The target was a DUF2283 domain-containing protein from Mesorhizobium.

Target sequence: MRRTTKALPFVPTEIHVSTFEDEKGLLGILSIQTTEGILDLALDLTTADAVANAVKEIRSKLAPER

Starting antibody Fv, with heavy and light chains each numbered sequentially: VH: QVQLVESGAEVKKPGSSVKVSCKASGGSLSNYVISWVRQAPGQGPEWMGGILPIFGRSKYAPKFQGRVTITADDFAGTVYMELSSLRSEDTAMYYCAKPDEGTSLYTMAVWGKGTTVTVSS VL: QSVLTQPPSVSAAPGQKVTISCSGSSSNIGKIFVSWYQQLPGTAPKLLIYDNNKRPSGIPDRFSGSKSGTSATLGITGLQTGDEADYYCGTVDISQDAVPVFGGGTKLTVL

This is the structural model for those sequences.
Amino acid sequence: MRRTTKALPFVPTEIHVSTFEDEKGLLGILSIQTTEGILDLALDLTTADAVANAVKEIRSKLAPER
Amino acid sequence: QVQLVESGAEVKKPGSSVKVSCKASGGSLSNYVISWVRQAPGQGPEWMGGILPIFGRSKYAPKFQGRVTITADDFAGTVYMELSSLRSEDTAMYYCAKPDEGTSLYTMAVWGKGTTVTVSS
Amino acid sequence: QSVLTQPPSVSAAPGQKVTISCSGSSSNIGKIFVSWYQQLPGTAPKLLIYDNNKRPSGIPDRFSGSKSGTSATLGITGLQTGDEADYYCGTVDISQDAVPVFGGGTKLTVL
């Protein structure tokens, strides 16, 4: 019936990576296991950089400056 | 509901190659890893490799690297696996398989019926 | 040898409970979700359990999964003769670039 009750944010339990390739390059898969299931994100270099930068910003906010 | 159907059984000589197809019906292959898994008589399944058809990019188990090529014809909804330099130990049932919505890329939620490749002299 | 180790066979009477173990390592079961597959004689494998303990639609709740450390367990209660099959665990090994791996299988006999 409803997966739709308001859910809390998913909590990552493990993160791993894998790659797929063709003659012209690689595609990365970022796999995030969570308490509610797994997310598999396809990343090329551009989108991988974007994710990395977003995660860096989160880290910066969690670790206050001294 | 997506169904997967492999091409017909093959009998091959050592040293030759085989190319097996896997066709989807009742749905789309987009955004799924389509895997090839083989099973020798009396043994467990063995993942050979997989492809993301929408990207045309593939991945191979180290054991099969260099002997297996997996390709896709996205327009025809078909994935192919070619295994070269066949040996008697390549005699097995060969399956294509895919995940379902909400599972990981490597969860084999839907399996084809399988096709036999027999390698004998 | 399979990367994941399963007992070759188990047996129990109709109506009883059986468990099937699957032993791996810190680079697979210890970190990565486990699936279980049922293979009835002469048929393709069928997904029975995914994400350690979730059942696909149509799988009755007498099938259950769990894991602890580097081992996973499939439980089957209320055994029926139709449960006679080979059962395989599967996961991903991440010791190198991630690769799906399976157990060698367990034959369940219902006597």

All structures and effects on binding described here came from computer prediction, not laboratory measurement.

## Round 1: Heavy 55 and 56, light 54

The first variant combined heavy F55L, heavy G56F and light K54E. Heavy F55 had rested against target L27 and A42, heavy G56 had grazed target D22, and light K54 had hydrogen-bonded to the backbone of target E36.

In the model, the trio appeared to compromise binding severely, and the starting design remained the current lead. No reliable pose emerged. A smaller hydrophobic contact, crowding at the former glycine or charge repulsion near target E36 could each have contributed.

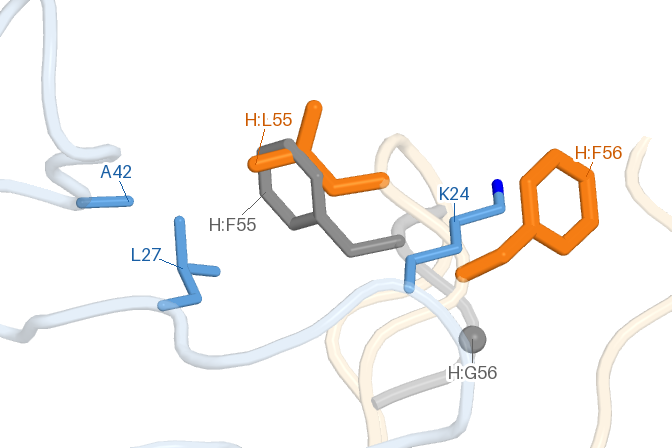
Heavy F55L and G56F beside target K24, L27 and A42, with old side chains gray, new ones orange and target residues blue. These views use one predicted model apiece and draw its polar contacts as dashes; some don't hold up in repeat predictions, and the text doesn't count them.

## Round 2: Light 97

Light D97S changed a CDR-L3 residue that had touched target S18 and hydrogen-bonded to target T19, including its backbone.

The variant's predicted affinity sank far below that of the current lead, and the model could not place it with confidence. Serine may have been too short to maintain those bonds.

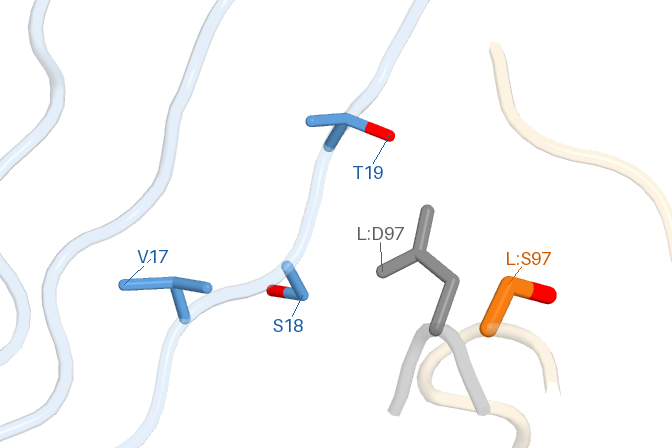
Light D97S beside target V17, S18 and T19.

## Round 3: Heavy 105

Heavy L105I moved the branch point of a CDR-H3 side chain. The leucine had packed against target I29 and D40, and its backbone had hydrogen-bonded to D40.

Computed binding was essentially unaffected, and the substitution was set aside. Isoleucine kept the same contacts. Heavy Y106 gained a hydrogen bond to target S18 and light D51 reached target I38, while heavy L52 and light F33 lost some packing, so the shifts may have cancelled.

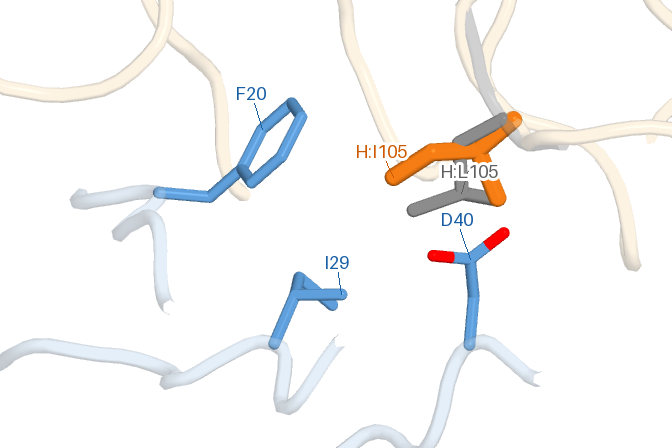
Heavy L105I beside target F20, I29 and D40.

## Round 4: Heavy 52, light 32 and 94

Heavy L52V was joined by light I32V and I94L. Heavy L52 had leaned on target F20, and both light isoleucines on target H16.

The variant's modelled engagement with the target faded sharply, leaving no dependable pose, and it was dropped. Shortening two side chains and reshaping a third may have left gaps around the target's rings, though none could be blamed individually.

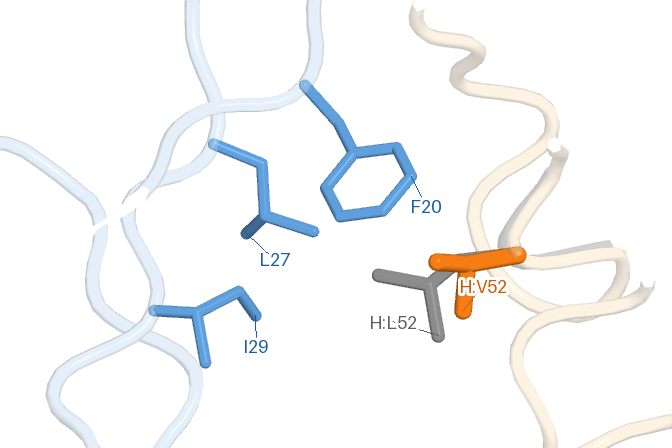
Heavy L52V beside target F20, L27 and I29.

## Round 5: Heavy 50

Heavy G50A added a methyl group in CDR-H2, where glycine had scarcely reached target F20.

The predicted grip neither tightened nor loosened appreciably, so the current lead stood. Alanine packed against F20, and heavy R57 moved its hydrogen bond from the backbone of target L26 to that of G25. The added contact was perhaps too small to matter.

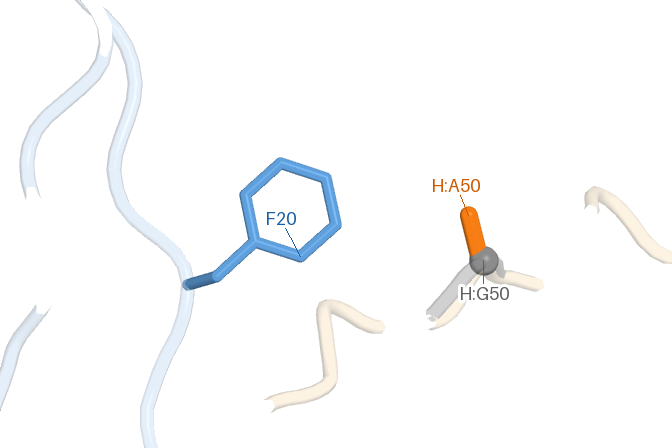
Heavy G50A beside target F20.

## Round 6: Heavy 57

Heavy R57I replaced an arginine that had lain along target F20, E21 and D22, forming a salt bridge with D22 and a hydrogen bond to the L26 backbone.

Computed association was strongly disfavored relative to the current lead, and no trustworthy pose was found. Short, branched and uncharged, isoleucine presumably supplied neither the reach nor the charge suited to this acidic stretch.

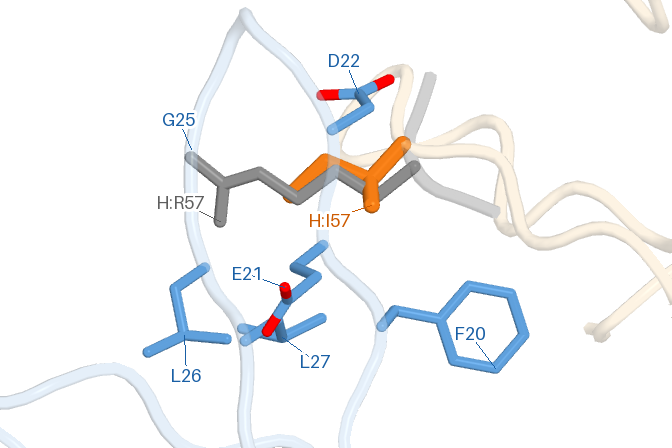
Heavy R57I beside target F20, E21, D22, G25, L26 and L27.

## Round 7: Heavy 50 and 57, light 97

Heavy G50A returned alongside heavy R57K and light D97N. The original residues had respectively brushed target F20, paired with D22 and hydrogen-bonded to T19.

Together they appeared to boost predicted binding, and the variant became the current lead. Heavy K57 kept the salt bridge and added packing on target L26 and L27, light N97 preserved the T19 bonds, and heavy A50 only grazed F20. Heavy K59 lost its bond to the T19 backbone, and heavy L105 and light I32 lost packing. Lysine's closer fit may have helped, but this round could not apportion credit.

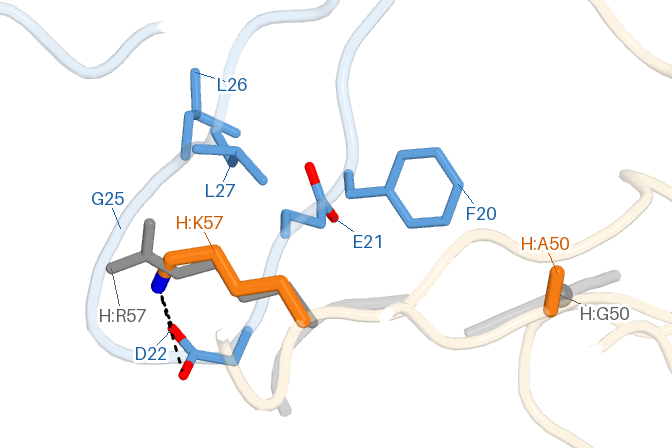
Heavy R57K and G50A beside target F20, E21, D22, G25, L26 and L27.

## Round 8: Heavy 52 and 55, light 31

Heavy L52I and F55Y were combined with light K31R. Heavy L52 by now only skimmed target F20 and L27, while heavy F55 covered L27 and A42. Light K31 touched target E14 and hydrogen-bonded through its backbone to Q33.

Predicted affinity rose above that of the current lead, and all three were carried forward. Heavy I52 packed against F20, while heavy Y55 and light R31 kept their predecessors' contacts. Firmer packing on F20 was a plausible, though unisolated, explanation.

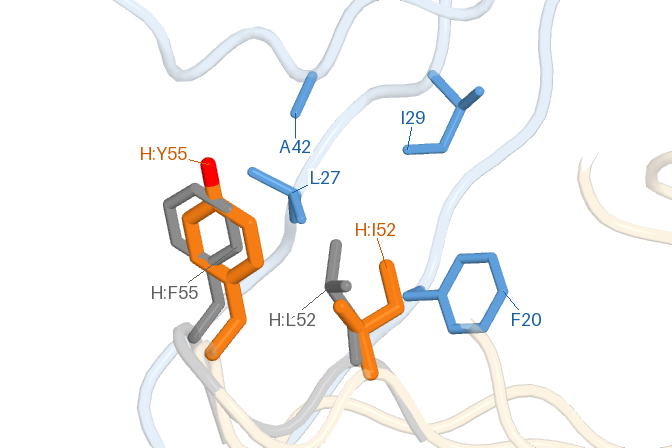
Heavy F55Y and L52I beside target F20, L27, I29 and A42.

## Round 9: Heavy 105

Heavy L105I was tried in the new background, where leucine retained its packing and backbone hydrogen bond with target D40 but no longer touched I29.

Computed binding improved, making this the current lead. Isoleucine's own contacts matched leucine's. Elsewhere, heavy A50 settled against target F20, heavy Y106 exchanged F20 packing for a hydrogen bond to S18, and light R31 formed a salt bridge with E14. The benefit therefore seemed indirect and, given round 3, dependent on the surrounding residues.

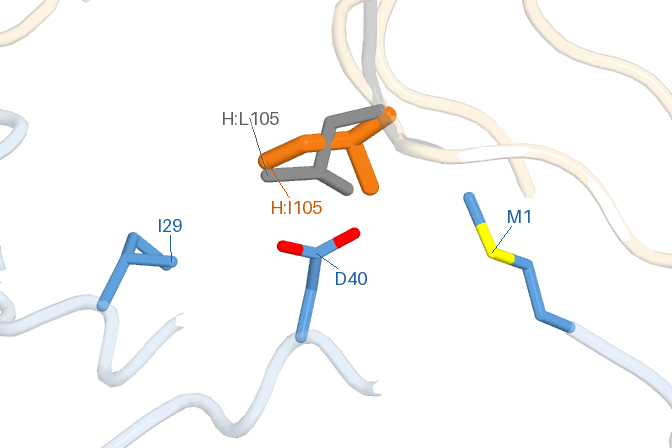
Heavy L105I beside target M1, I29 and D40.

## Round 10: Light 97

Light N97T altered the asparagine that touched target S18 and hydrogen-bonded to T19.

Modelled engagement faded, so asparagine stayed. Threonine made no lasting contact, and the hydrogen bonds from heavy K59 to target S18 and from light R31 to the target I15 backbone disappeared. Like serine, threonine probably lacked the reach that aspartate and asparagine shared.

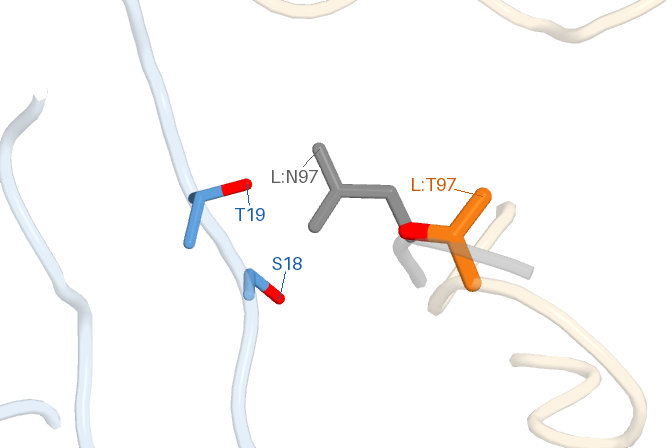
Light N97T beside target S18 and T19.

## Round 11: Heavy 55 and 100, light 31

This round brought heavy Y55I, heavy D100G and light R31M. Heavy Y55 had covered target L27 and A42, whereas heavy D100 had no stable contact. Light R31 had paired with target E14 and hydrogen-bonded to I15 and Q33.

The predicted grip loosened drastically, and the current lead was kept. Without a credible pose, the cause stayed uncertain: losing the ring, losing the salt bridge or making CDR-H3 more flexible might each have hurt.

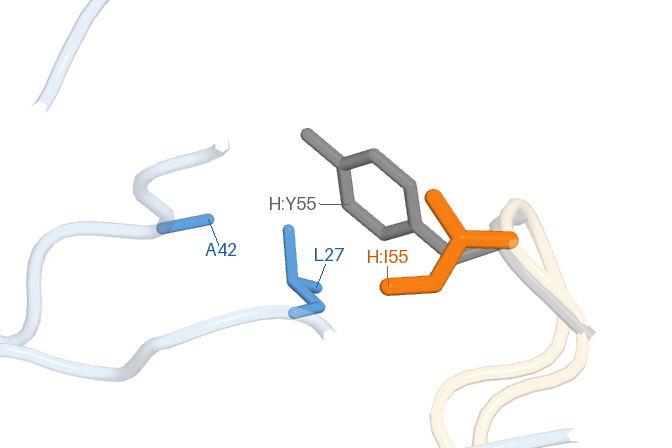
Heavy Y55I, laid onto the earlier design's pose, beside target L27 and A42.

## Round 12: Heavy 104 to 106

Heavy S104T, I105V and Y106S rewrote part of CDR-H3. The old residues had contacted target I38, D40 and S18, respectively.

Computed association was heavily disfavored, and the variant was discarded. Heavy T104 and V105 preserved their contacts, but S106 made no consistent one. Heavy A50 also left target F20, and light R31 lost its bond to I15. Removing the large tyrosine was the likeliest cause, although it was not tested alone.

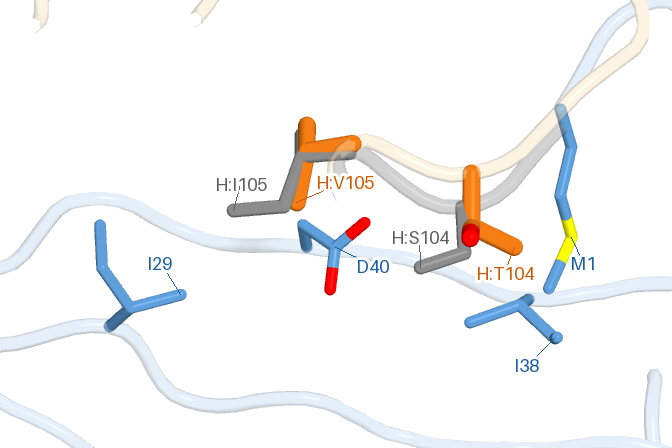
Heavy I105V and S104T beside target M1, I29, I38 and D40.

## Round 13: Heavy 104, light 31 and 97

Heavy S104L accompanied light R31D and N97S. Heavy S104 had sat against target I38, light R31 had engaged E14, I15 and Q33, and light N97 had held S18 and T19.

The combination appeared to compromise predicted binding badly, gave no convincing pose and was not kept. Aspartate probably repelled target E14, serine at light 97 had already fared poorly alone, and leucine may have crowded target I38.

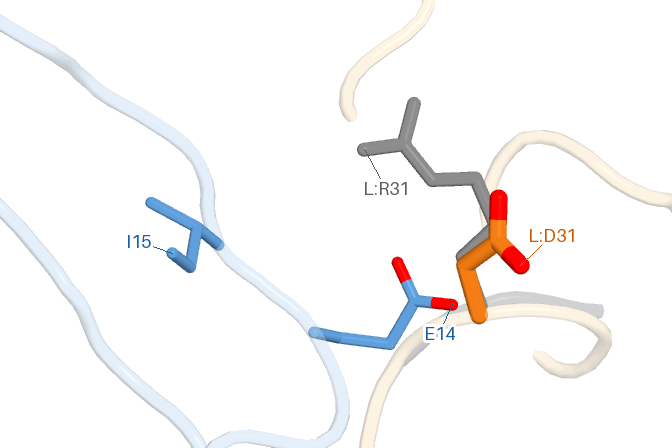
Light R31D, laid onto the earlier design's pose, beside target E14 and I15.

## Round 14: Heavy 57, 58 and 106

The substitutions were heavy K57M, S58T and Y106F. Besides its packing, heavy K57 had bonded to target D22 and the G25 backbone. Heavy S58 had paired backbone to backbone with target E21, and heavy Y106 had hydrogen-bonded to S18.

Predicted affinity fell below that of the current lead, which was retained. Heavy M57 preserved the packing but neither polar bond, T58 added a bond to E21, and F106 traded S18 for F20. Heavy K59 and light N97 also lost contacts with target S18. Gains in packing apparently could not repay the lost polar interactions.

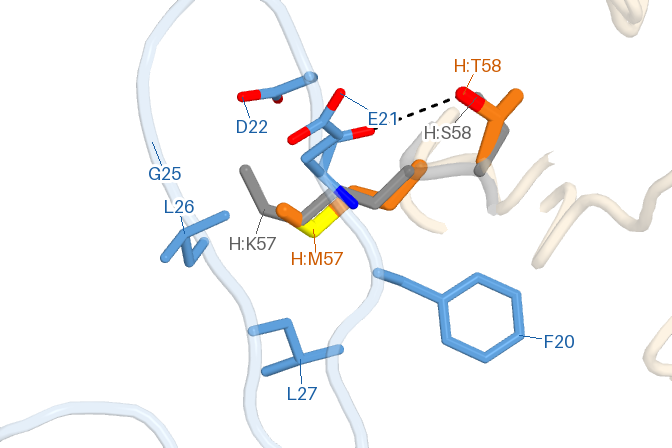
Heavy K57M and S58T beside target F20, E21, D22, G25, L26 and L27.

## Round 15: Heavy 57

Heavy K57R restored the original residue. Lysine had lain against target F20, E21, D22, L26 and L27, with its salt bridge to D22 and hydrogen bond to the G25 backbone.

Computed binding suffered, so lysine stayed. Arginine kept the packing and salt bridge but bonded to the L26 backbone instead, while light R31 lost its bond to target I15. These small shifts did not clearly explain the decline.

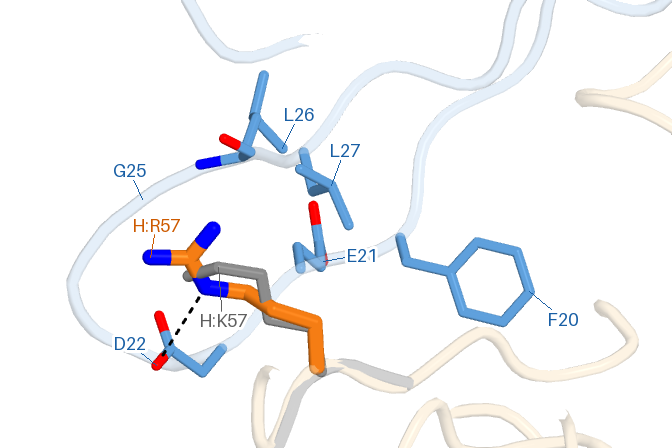
Heavy K57R beside target F20, E21, D22, G25, L26 and L27.

## What the predictions favored

The best design came from round 9 and carried heavy G50A, L52I, F55Y, R57K and L105I, with light K31R and D97N. It was predicted to bind far better than the start, with moderate confidence in its interface.

Final sequence: VH: QVQLVESGAEVKKPGSSVKVSCKASGGSLSNYVISWVRQAPGQGPEWMGAIIPIYGKSKYAPKFQGRVTITADDFAGTVYMELSSLRSEDTAMYYCAKPDEGTSIYTMAVWGKGTTVTVSS VL: QSVLTQPPSVSAAPGQKVTISCSGSSSNIGRIFVSWYQQLPGTAPKLLIYDNNKRPSGIPDRFSGSKSGTSATLGITGLQTGDEADYYCGTVDISQNAVPVFGGGTKLTVL

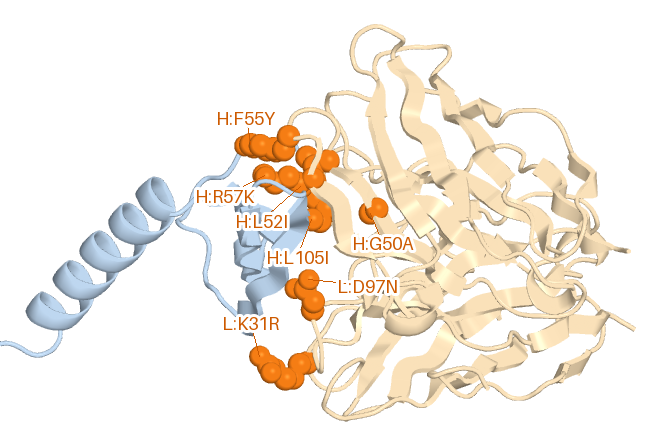
The final complex, with the target pale blue, the binder pale orange and side chains differing from the start as orange spheres.

The predictions favored positive charge opposite the target's acidic strand residues: heavy 57 at D22, preferably lysine, and light R31 at E14. Target T19 suited asparagine or aspartate at light 97, while S18 accepted hydrogen bonds from heavy K59 and Y106.

Hydrophobic packing centered on target F20, met by heavy A50, I52 and the stems of K57 and K59. An aromatic ring at heavy 55 covered target L27 and A42, and light I32 and I94 flanked target H16. Backbone hydrogen bonds tied heavy S58 to target E21, heavy I105 to D40, and light R31 and F33 to Q33.

The clearest things to avoid were serine or threonine at light 97 and isoleucine at heavy 57. On weaker evidence from combined substitutions, the predictions also disfavored removing the positive charge at light 31, losing the ring at heavy 55, replacing heavy Y106, or trimming the side chains around target F20 and H16.